Engineer: Here are the two sequences to work from. The target is the C-terminal domain-containing protein of the sporulation initiation factor Spo0A, from Faecalibacterium: MTLEYKITEMLLPFRLTWKNRATSDLIWAVRLVAEDANRIDAVDKEVYAVIAKARCCTWRGIESNIRRAMEQAWKHNRGYMEVLAGHPLDACPTAAEFIYICARAIIRQQTAENLKSMT
The starting binder is a minibinder of 88 residues: MSREERREKARKAKEVAKRLRRRVEESGLASSLSEKEKEVLFEILEELIEAYLFGLSLEGVRQAYFFYLGSGSPKSQKIFKLLEEELQ

The predicted pose of the binder on its target:
Amino acid sequence: MTLEYKITEMLLPFRLTWKNRATSDLIWAVRLVAEDANRIDAVDKEVYAVIAKARCCTWRGIESNIRRAMEQAWKHNRGYMEVLAGHPLDACPTAAEFIYICARAIIRQQTAENLKSMT
Amino acid sequence: MSREERREKARKAKEVAKRLRRRVEESGLASSLSEKEKEVLFEILEELIEAYLFGLSLEGVRQAYFFYLGSGSPKSQKIFKLLEEELQ
């Protein structure tokens, strides 16, 4: 099962628009940070610019797309976002914060994967 | 919440997590786990306790627990009951 598939599965409760660029940009961003957590320390350069270069668009456009997907997620299922964050969220997070929430959750789920098989 | 309150809740979370670990280990519920697997399990439990103290609802803790640890194992369900008792 690919990391992209696992990220997609994790995001299902948000009921995103799965065939639009914003959702695919989000999945890409989460994958980049899940593969190298240091990228979150310089998200404009290490995440948005990387995707923007591949798509021949601006990094601010990538950030805007991801924020749009995050806002959809917040509107549809704030409670699940708080589950992934591991704490209540007093306000809608930034795009970067949301990417980090998702990436950390997927990394932790992968670490715990062997525990799920204990019967 | 102030930084001081967060530190106090984090300290309390460590205290509760230590007590929960003893109960889980004494019950034999983690006896089949390697040392690395125990570290992952108890780190997750401590983070869930902290989340609860920071204001996540018990239902949110339940959802997070089963998201990470799965609900198909009797041992996993028994560990969750111990966690729930500690959160009271």
């Amino acid at each position: 099962m690919t990391l992209e598939y696992k990220i997609t599965e994790m995001l299902l409760p948000f009921r995103l628009t799965w065939k639009n660029r914003a959702t695919s940009d989000l999945i890409w961003a989460v994958r980049l940070v899940a593969e190298d957590a240091n990228r979150i320390d310089a998200v404009d350069k290490e995440v948005y610019a990387v995707i923007a270069k591949a798509r021949c668009c601006t990094w601010r456009g990538i950030e805007s797309n991801i924020r749009r997907a995050m806002e959809q997620a917040w509107k549809h299922n704030r409670g699940y976002m708080e589950v992934l964050a591991g704490h209540p969220l007093d306000a809608c997070p930034t795009a970067a914060e949301f990417i980090y929430i998702c990436a950390r959750a997927i990394i932790r789920q992968q670490t715990a994967e062997n525990l799920k098989s204990m019967t | 919440m102030s930084r001081e309150e967060r530190r106090e809740k984090a300290r309390k979370a460590k205290e509760v997590a230590k007590r929960l670990r003893r109960r889980v280990e004494e019950s034999g519920l983690a006896s089949s786990l390697s040392e690395k697997e125990k570290e992952v399990l108890f780190e997750i439990l401590e983070e869930l306790i902290e989340a609860y103290l920071f204001g996540l609802s018990l239902e949110g803790v339940r959802q997070a627990y089963f998201f990470y640890l799965g609900s198909g194992s009797p041992k996993s369900q028994k560990i969750f009951k111990l966690l729930e008792e500690e959160l009271q």
Where does the binder sit on the target?

Analyst: It lies against a mostly helical surface. The binder's helix 2 runs along the target's T111, A112 and L115, with E47 forming salt bridges to the target's R104 and R108. Its helix 3 places F67 and Y68 around the target's M10, L84, A105, R108 and Q109. Between those helices, L56 sits in a loop near the target's E82. At the far end, the binder's L33 and S73 reach the target's L115, M118 and T119. So the site mixes greasy patches with charged residues. All of this comes from computation, the structures as much as the changes in binding; none of it has been measured.

Engineer: The first mutant is V40R/A51N. Both positions are in helix 2 of the binder. What happens?

Analyst: Predicted binding is reduced, so the starting design remains the baseline. V40 packs against the target's T111, A112 and L115, and A51 rests on its G86. The mutant's pose is too uncertain to say what R40 and N51 touch instead. A charged arginine probably suits the largely apolar patch around A112 and L115 less well than valine does, but the two mutations come together, so the loss can't be assigned to either.

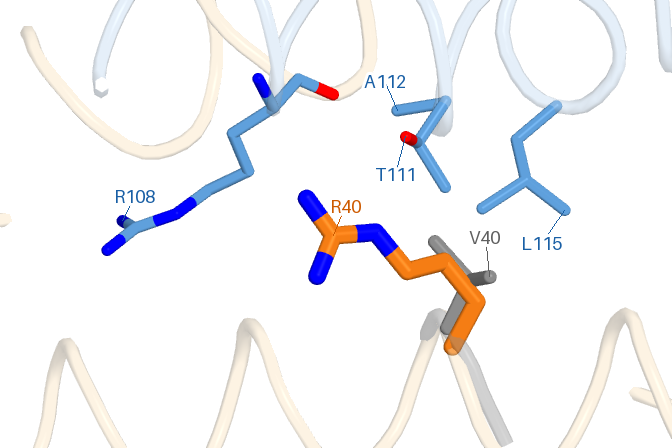
V40R laid onto the earlier design's pose, near the target's R108, T111, A112 and L115, with the old side chain in gray, the new one in orange and the target's residues in blue. In every panel, a dashed line is a polar contact in that particular model; some don't hold up in repeat predictions, and the text doesn't count them.

Engineer: Now V40M alone, which keeps that position uncharged but makes it longer.

Analyst: Predicted binding is unchanged, and the baseline stays as it is. M40 holds the same three target residues as V40: T111, A112 and L115. Elsewhere, the binder's A51 loses its contact with the target's G86. Methionine is also nonpolar, which may be why it can stand in for valine here.

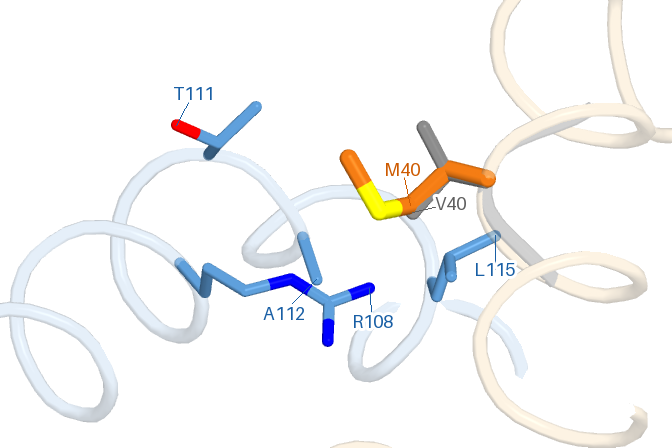
V40M, with the old binder laid onto the new pose, beside the target's R108, T111, A112 and L115.

Engineer: What about G72K, in the loop after helix 3?

Analyst: This one is predicted to be tolerated, with no real gain or loss, and it isn't carried forward. Neither G72 nor K72 keeps a steady contact with the target. Some contacts shift at a distance: the binder's F67 picks up the target's A105, while E47 loses its salt bridge with R104 and keeps the one with R108. A side chain that doesn't engage the target has little direct means of changing binding.

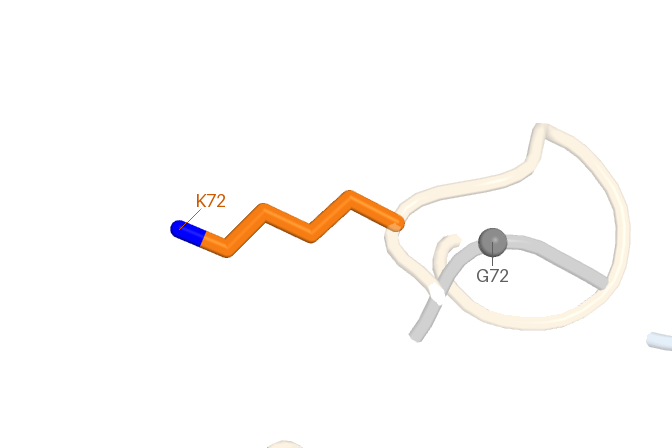
G72K in its loop, with no target residue close enough to be drawn.

Engineer: Next is L56H, in the loop between helices 2 and 3.

Analyst: It is predicted to bind much more tightly, and H56 joins the baseline. L56 touches only the target's E82, whereas H56 packs against E82, V83, H87 and P88. The neighbors rearrange too. The binder's Q63 gives up V83 for P13 and gains a hydrogen bond to N77, while A51 trades G86 for V83. V40 loses T111. A plausible reason for the gain is that histidine, polar and aromatic, suits this mixed patch better than a purely greasy leucine.

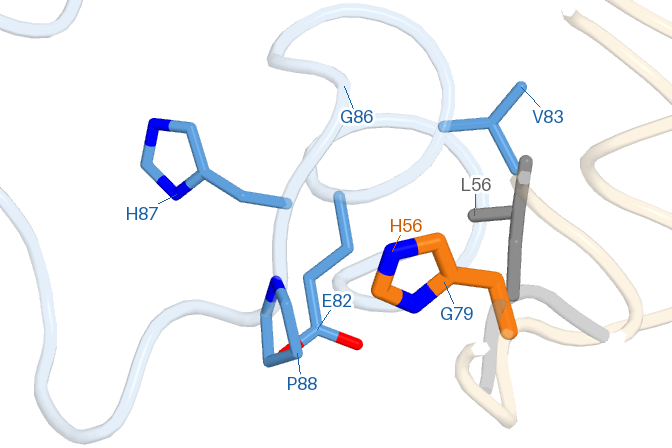
L56H, with the old binder laid onto the new pose, near the target's G79, E82, V83, G86, H87 and P88.

Engineer: With H56 in the baseline, V40M is tried again. Does the background matter?

Analyst: It appears to: the mutation is now predicted to be strongly damaging, and V40 stays. In this baseline V40 packs on the target's A112 and L115. M40 keeps both and adds T111, so its own contacts look slightly richer. The one visible cost is that H56 no longer packs on H87. That seems too little to account for so large a drop, and the contacts leave it unexplained.

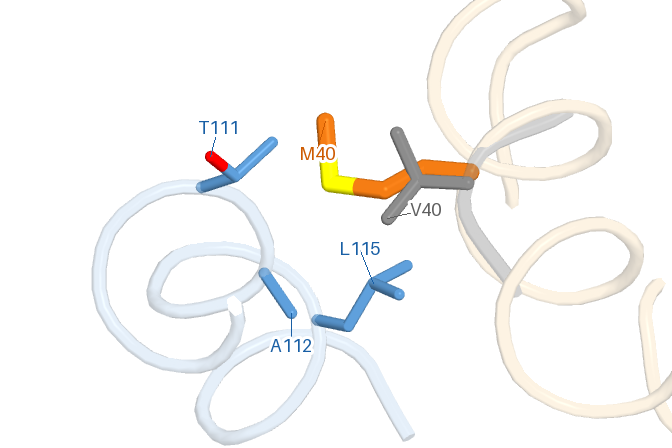
V40M in the H56 background, beside the target's T111, A112 and L115.

Engineer: E50K reverses a charge in helix 2. How does it do?

Analyst: Predicted binding is unchanged, and the baseline keeps E50. Neither side chain has a steady contact with the target. Around it, the binder's H56 gains a hydrogen bond to the target's E82, and E47 loses its salt bridge with R108. Those two changes may roughly offset each other, though that is only an inference.

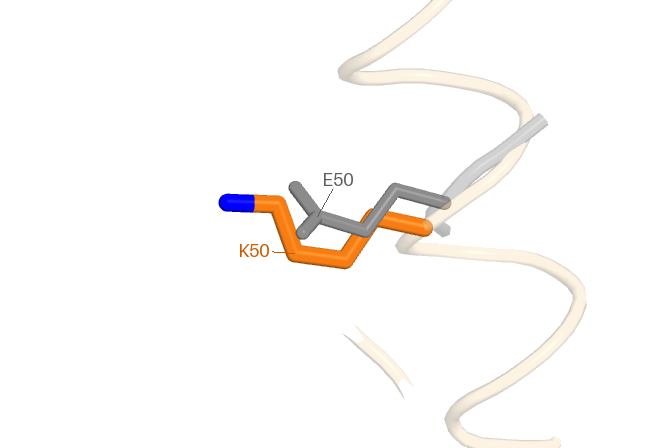
E50K in helix 2, with no target residue close enough to be drawn.

Engineer: Then F67R, in helix 3.

Analyst: It is expected to reduce affinity severely, so F67 stays. That phenylalanine packs against the target's E9, M10, A105 and Q109, and its backbone hydrogen-bonds to K116. No trustworthy placement emerges for R67, so its contacts can't be read. The likely problem is the swap of a broad aromatic side chain for a charged one beside M10 and A105. The target's E9 is close enough to attract an arginine, yet that doesn't rescue the prediction.

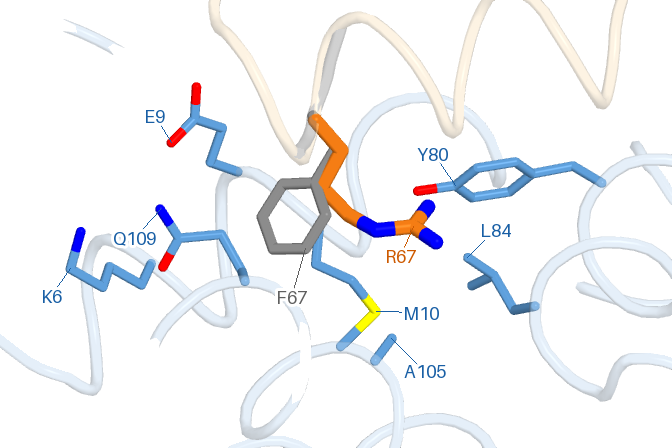
F67R laid onto the earlier design's pose, near the target's K6, E9, M10, Y80, L84, A105 and Q109.

Engineer: The same position changes again in V61P/F67L, with both mutations in helix 3.

Analyst: This mutant is predicted to bind far more weakly, and the baseline is kept. V61 makes only slight contact with the target's V83, while F67 has the broad set of contacts just described. Neither P61 nor L67 can be placed with confidence. Proline tends to disrupt helices, and leucine is smaller than phenylalanine and lacks its ring, so either change could do harm. Nothing here separates the two.

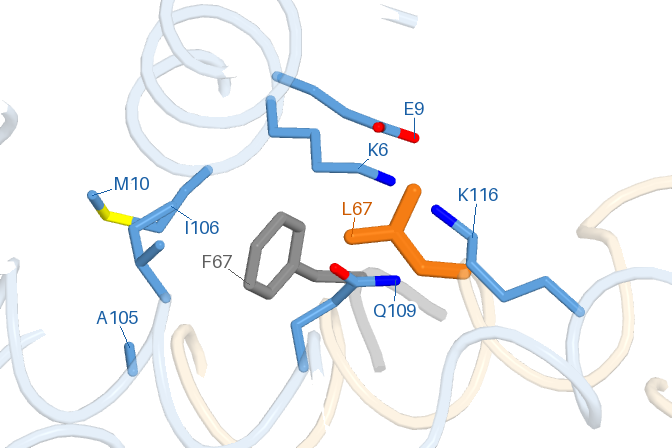
F67L laid onto the earlier design's pose, near the target's K6, E9, M10, A105, I106, Q109 and K116.

Engineer: A64M puts a larger nonpolar side chain into helix 3. What is the result?

Analyst: It is predicted to diminish binding by a large margin, so A64 remains. The alanine lightly touches the target's Y80, V83 and L84. With methionine there, the model no longer settles on a reliable arrangement. The simplest inference is size: where a small residue already sits close to three target side chains, a long one may not fit.

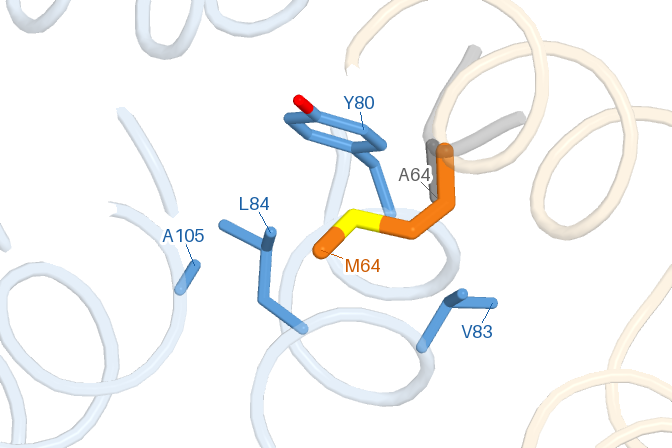
A64M, near the target's Y80, V83, L84 and A105.

Engineer: Y68D, also in helix 3, would place a negative charge near the target's R108.

Analyst: Even so, predicted binding is greatly reduced, and Y68 is retained. The tyrosine packs on the target's A105, R108 and Q109. D68 has no dependable pose, so whether it reaches R108 is unknown. Aspartate is much smaller and has no ring, and a possible attraction to arginine apparently doesn't make up for the lost aromatic surface.

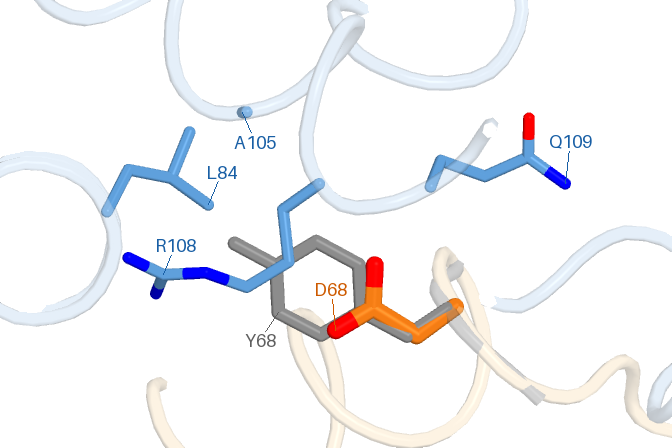
Y68D laid onto the earlier design's pose, near the target's L84, A105, R108 and Q109.

Engineer: E37K flips a charge near the start of helix 2. Is that acceptable?

Analyst: No, it is predicted to be strongly damaging, and E37 stays in the baseline. E37 packs on the target's L115, while K37 packs on N114 instead. Elsewhere, the binder's H56 gains a hydrogen bond to E82 but drops H87, and A64 now packs on V83. The target has a lysine, K116, right after L115 in sequence, so repulsion between like charges may contribute.

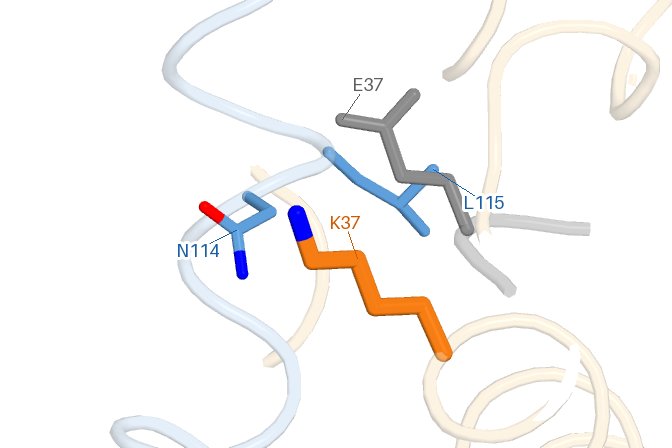
E37K, near the target's N114 and L115.

Engineer: L69F adds an aromatic ring at the end of helix 3.

Analyst: It is predicted to bind more weakly, and L69 is kept. L69 packs on the target's L115; F69 holds that contact and adds A112. But the binder's V40 shifts from L115 to T111, and H56 exchanges its packing on H87 for a hydrogen bond to E82. F67 also gains I106. The bulkier ring may be crowding its neighbors, which would explain why more contact at position 69 brings no benefit.

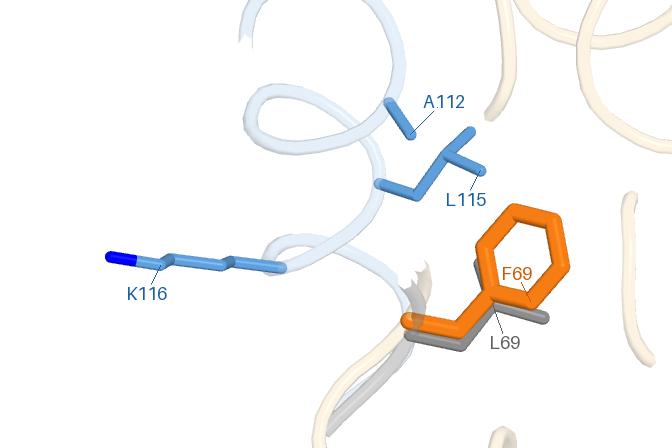
L69F, near the target's A112, L115 and K116.

Engineer: Position 56 comes up again, this time as H56P.

Analyst: This mutation is predicted to be advantageous, and P56 replaces H56 in the baseline. The contacts alone would not suggest it. H56 packs on the target's E82, V83, H87 and P88, while P56 has no steady contact at all. Proline is rigid, so it may help by holding the loop in a suitable shape, but the contacts neither show nor prove that.

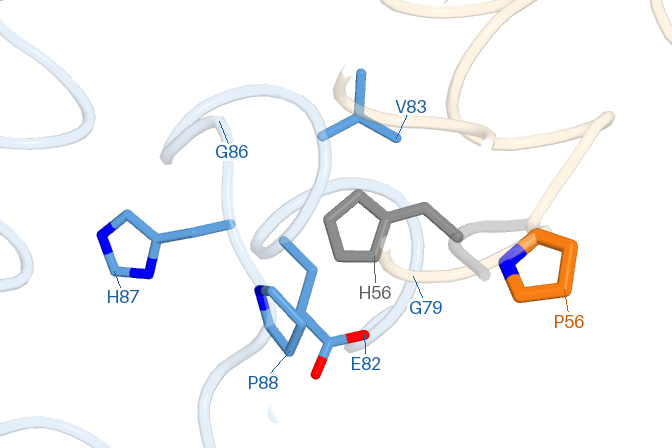
H56P, near the target's G79, E82, V83, G86, H87 and P88.

Engineer: On that baseline comes Q63R/F67A, both in helix 3.

Analyst: Predicted binding is reduced sharply, and neither mutation is carried forward. Q63 packs on the target's P13 and Y80 and hydrogen-bonds to N77. F67 covers E9, M10, A105 and Q109. The positions of R63 and A67 are both unreliable in the model. Alanine removes most of the phenylalanine's bulk, which probably hurts, but the effect of R63 can't be told apart from it.

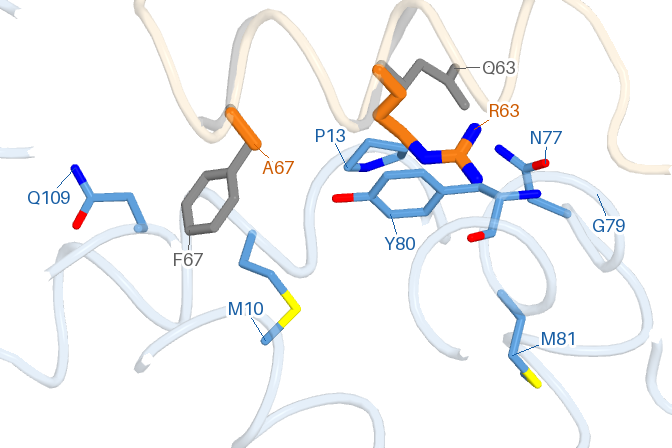
F67A and Q63R laid onto the earlier design's pose, near the target's M10, P13, N77, G79, Y80, M81 and Q109.

Engineer: E47F/E50K replaces two glutamates in helix 2, including the one that pairs with the target's R108.

Analyst: Predicted binding is improved, and both mutations enter the baseline. E47 gives up its salt bridge with R108, but F47 packs on R108 and also on G86. K50, like E50, has no steady contact. In addition, the binder's Y68 gains a hydrogen bond to R108 and A51 packs on G86, while I44 loses R108 and F67 loses A105. An aromatic ring can pack well against arginine, which may offset the lost charge pair. E50K alone was neutral in the earlier H56 background, which points toward E47F, but E47F hasn't been tested by itself.

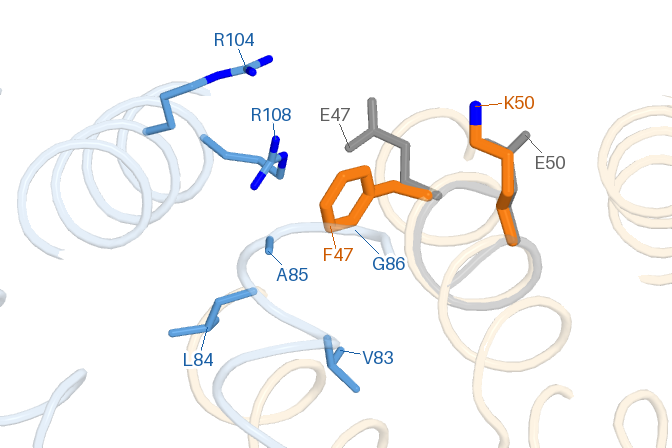
E47F and E50K, near the target's V83, L84, A85, G86, R104 and R108.

Engineer: L69W tries an even larger aromatic at position 69.

Analyst: It is expected to reduce affinity, so leucine stays. L69 packs on the target's L115, but W69 packs on A112 instead. The binder's L33 also loses L115, Y68 loses A105 and S73 loses T119, against a single gain, I44 on R108. As with phenylalanine, excess bulk is the likeliest reason.

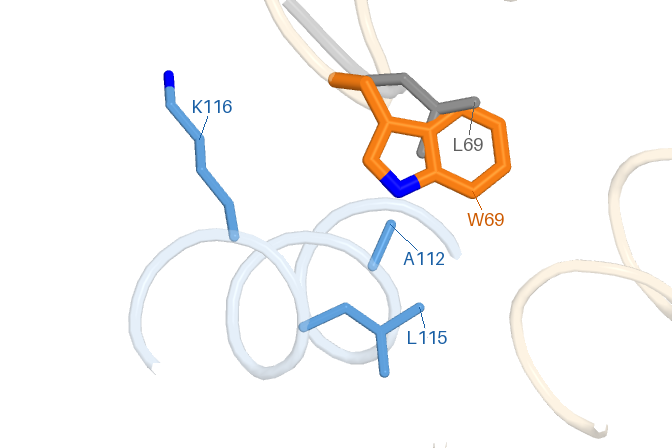
L69W, near the target's A112, L115 and K116.

Engineer: And L69D, which is smaller and charged?

Analyst: That also comes out as weaker predicted binding, and L69 is kept. D69 loses L115 and only grazes the target's K116. The binder's E37 moves onto K116 and T119, with a hydrogen bond to T119, but gives up M118. L33 loses L115, and S73 loses T119. A charged side chain is a poor substitute for leucine beside the target's greasy L115, and the nearby lysine doesn't seem to compensate.

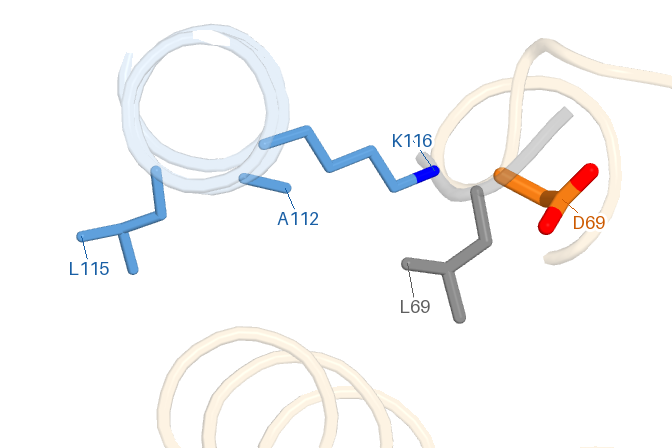
L69D, near the target's A112, L115 and K116.

Engineer: What does F54H do, near the end of helix 2?

Analyst: It makes no real difference to predicted binding, so the baseline keeps F54. The phenylalanine packs on the target's H87 and P88, and H54 keeps only P88. Histidine is also aromatic, which may be enough to preserve what matters here.

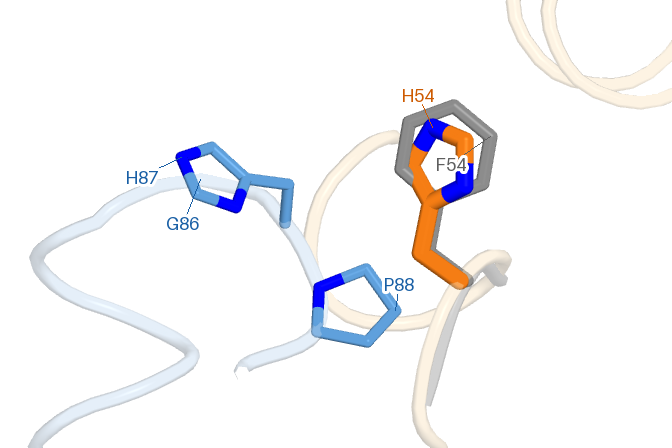
F54H, near the target's G86, H87 and P88.

Engineer: Which design is best overall, then?

Analyst: The baseline with P56, F47 and K50. It is predicted to bind much more tightly than the starting design, and its modelled interface is confident. Its sequence: MSREERREKARKAKEVAKRLRRRVEESGLASSLSEKEKEVLFEILEFLIKAYLFGPSLEGVRQAYFFYLGSGSPKSQKIFKLLEEELQ

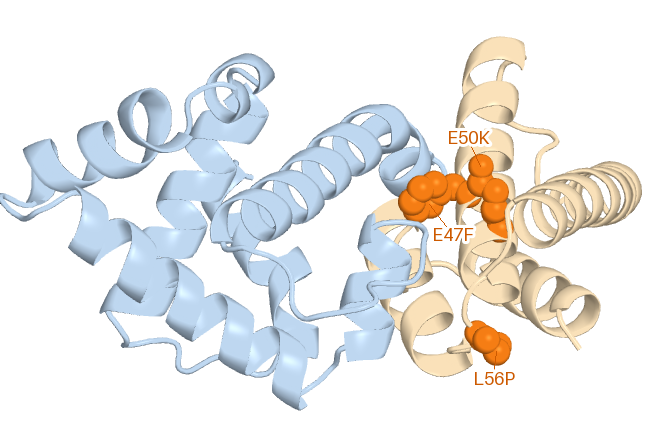
The whole final complex, with the target in pale blue, the binder in pale orange and the side chains that differ from the start shown as orange spheres.

Engineer: What does this target want from a binder?

Analyst: The predictions favor large aromatics on helix 3 where it meets the target's M10, R108 and Q109. F67 and Y68 fill that role. Arginine at 67 and aspartate at 68 are each predicted to be very costly, while leucine and alanine at 67 were tested only alongside other mutations. Next to them, A64 should stay small. Q63 has useful contacts with the target's P13, Y80 and N77, though its own importance hasn't been isolated.

Around the target's A112 and L115, the predictions favor medium-sized aliphatic side chains. L69 outperforms phenylalanine, tryptophan and aspartate. V40 is the safer choice, since methionine is neutral in one background and very harmful in another. At 37, glutamate is strongly preferred to lysine.

Near the target's R108 and G86, an aromatic at 47 looks promising, with the caveat that it arrived together with E50K. In the loop at 56, histidine is predicted to beat leucine, and proline to beat histidine, even though proline makes no steady contact. At 54, either phenylalanine or histidine appears to serve.

The main things to avoid are new charges against the greasy patches, extra bulk where the fit is already close, and counting contacts as if more always meant tighter binding. M40 and F69 both gain contacts and are still predicted to lose affinity, while P56 loses them and is predicted to gain.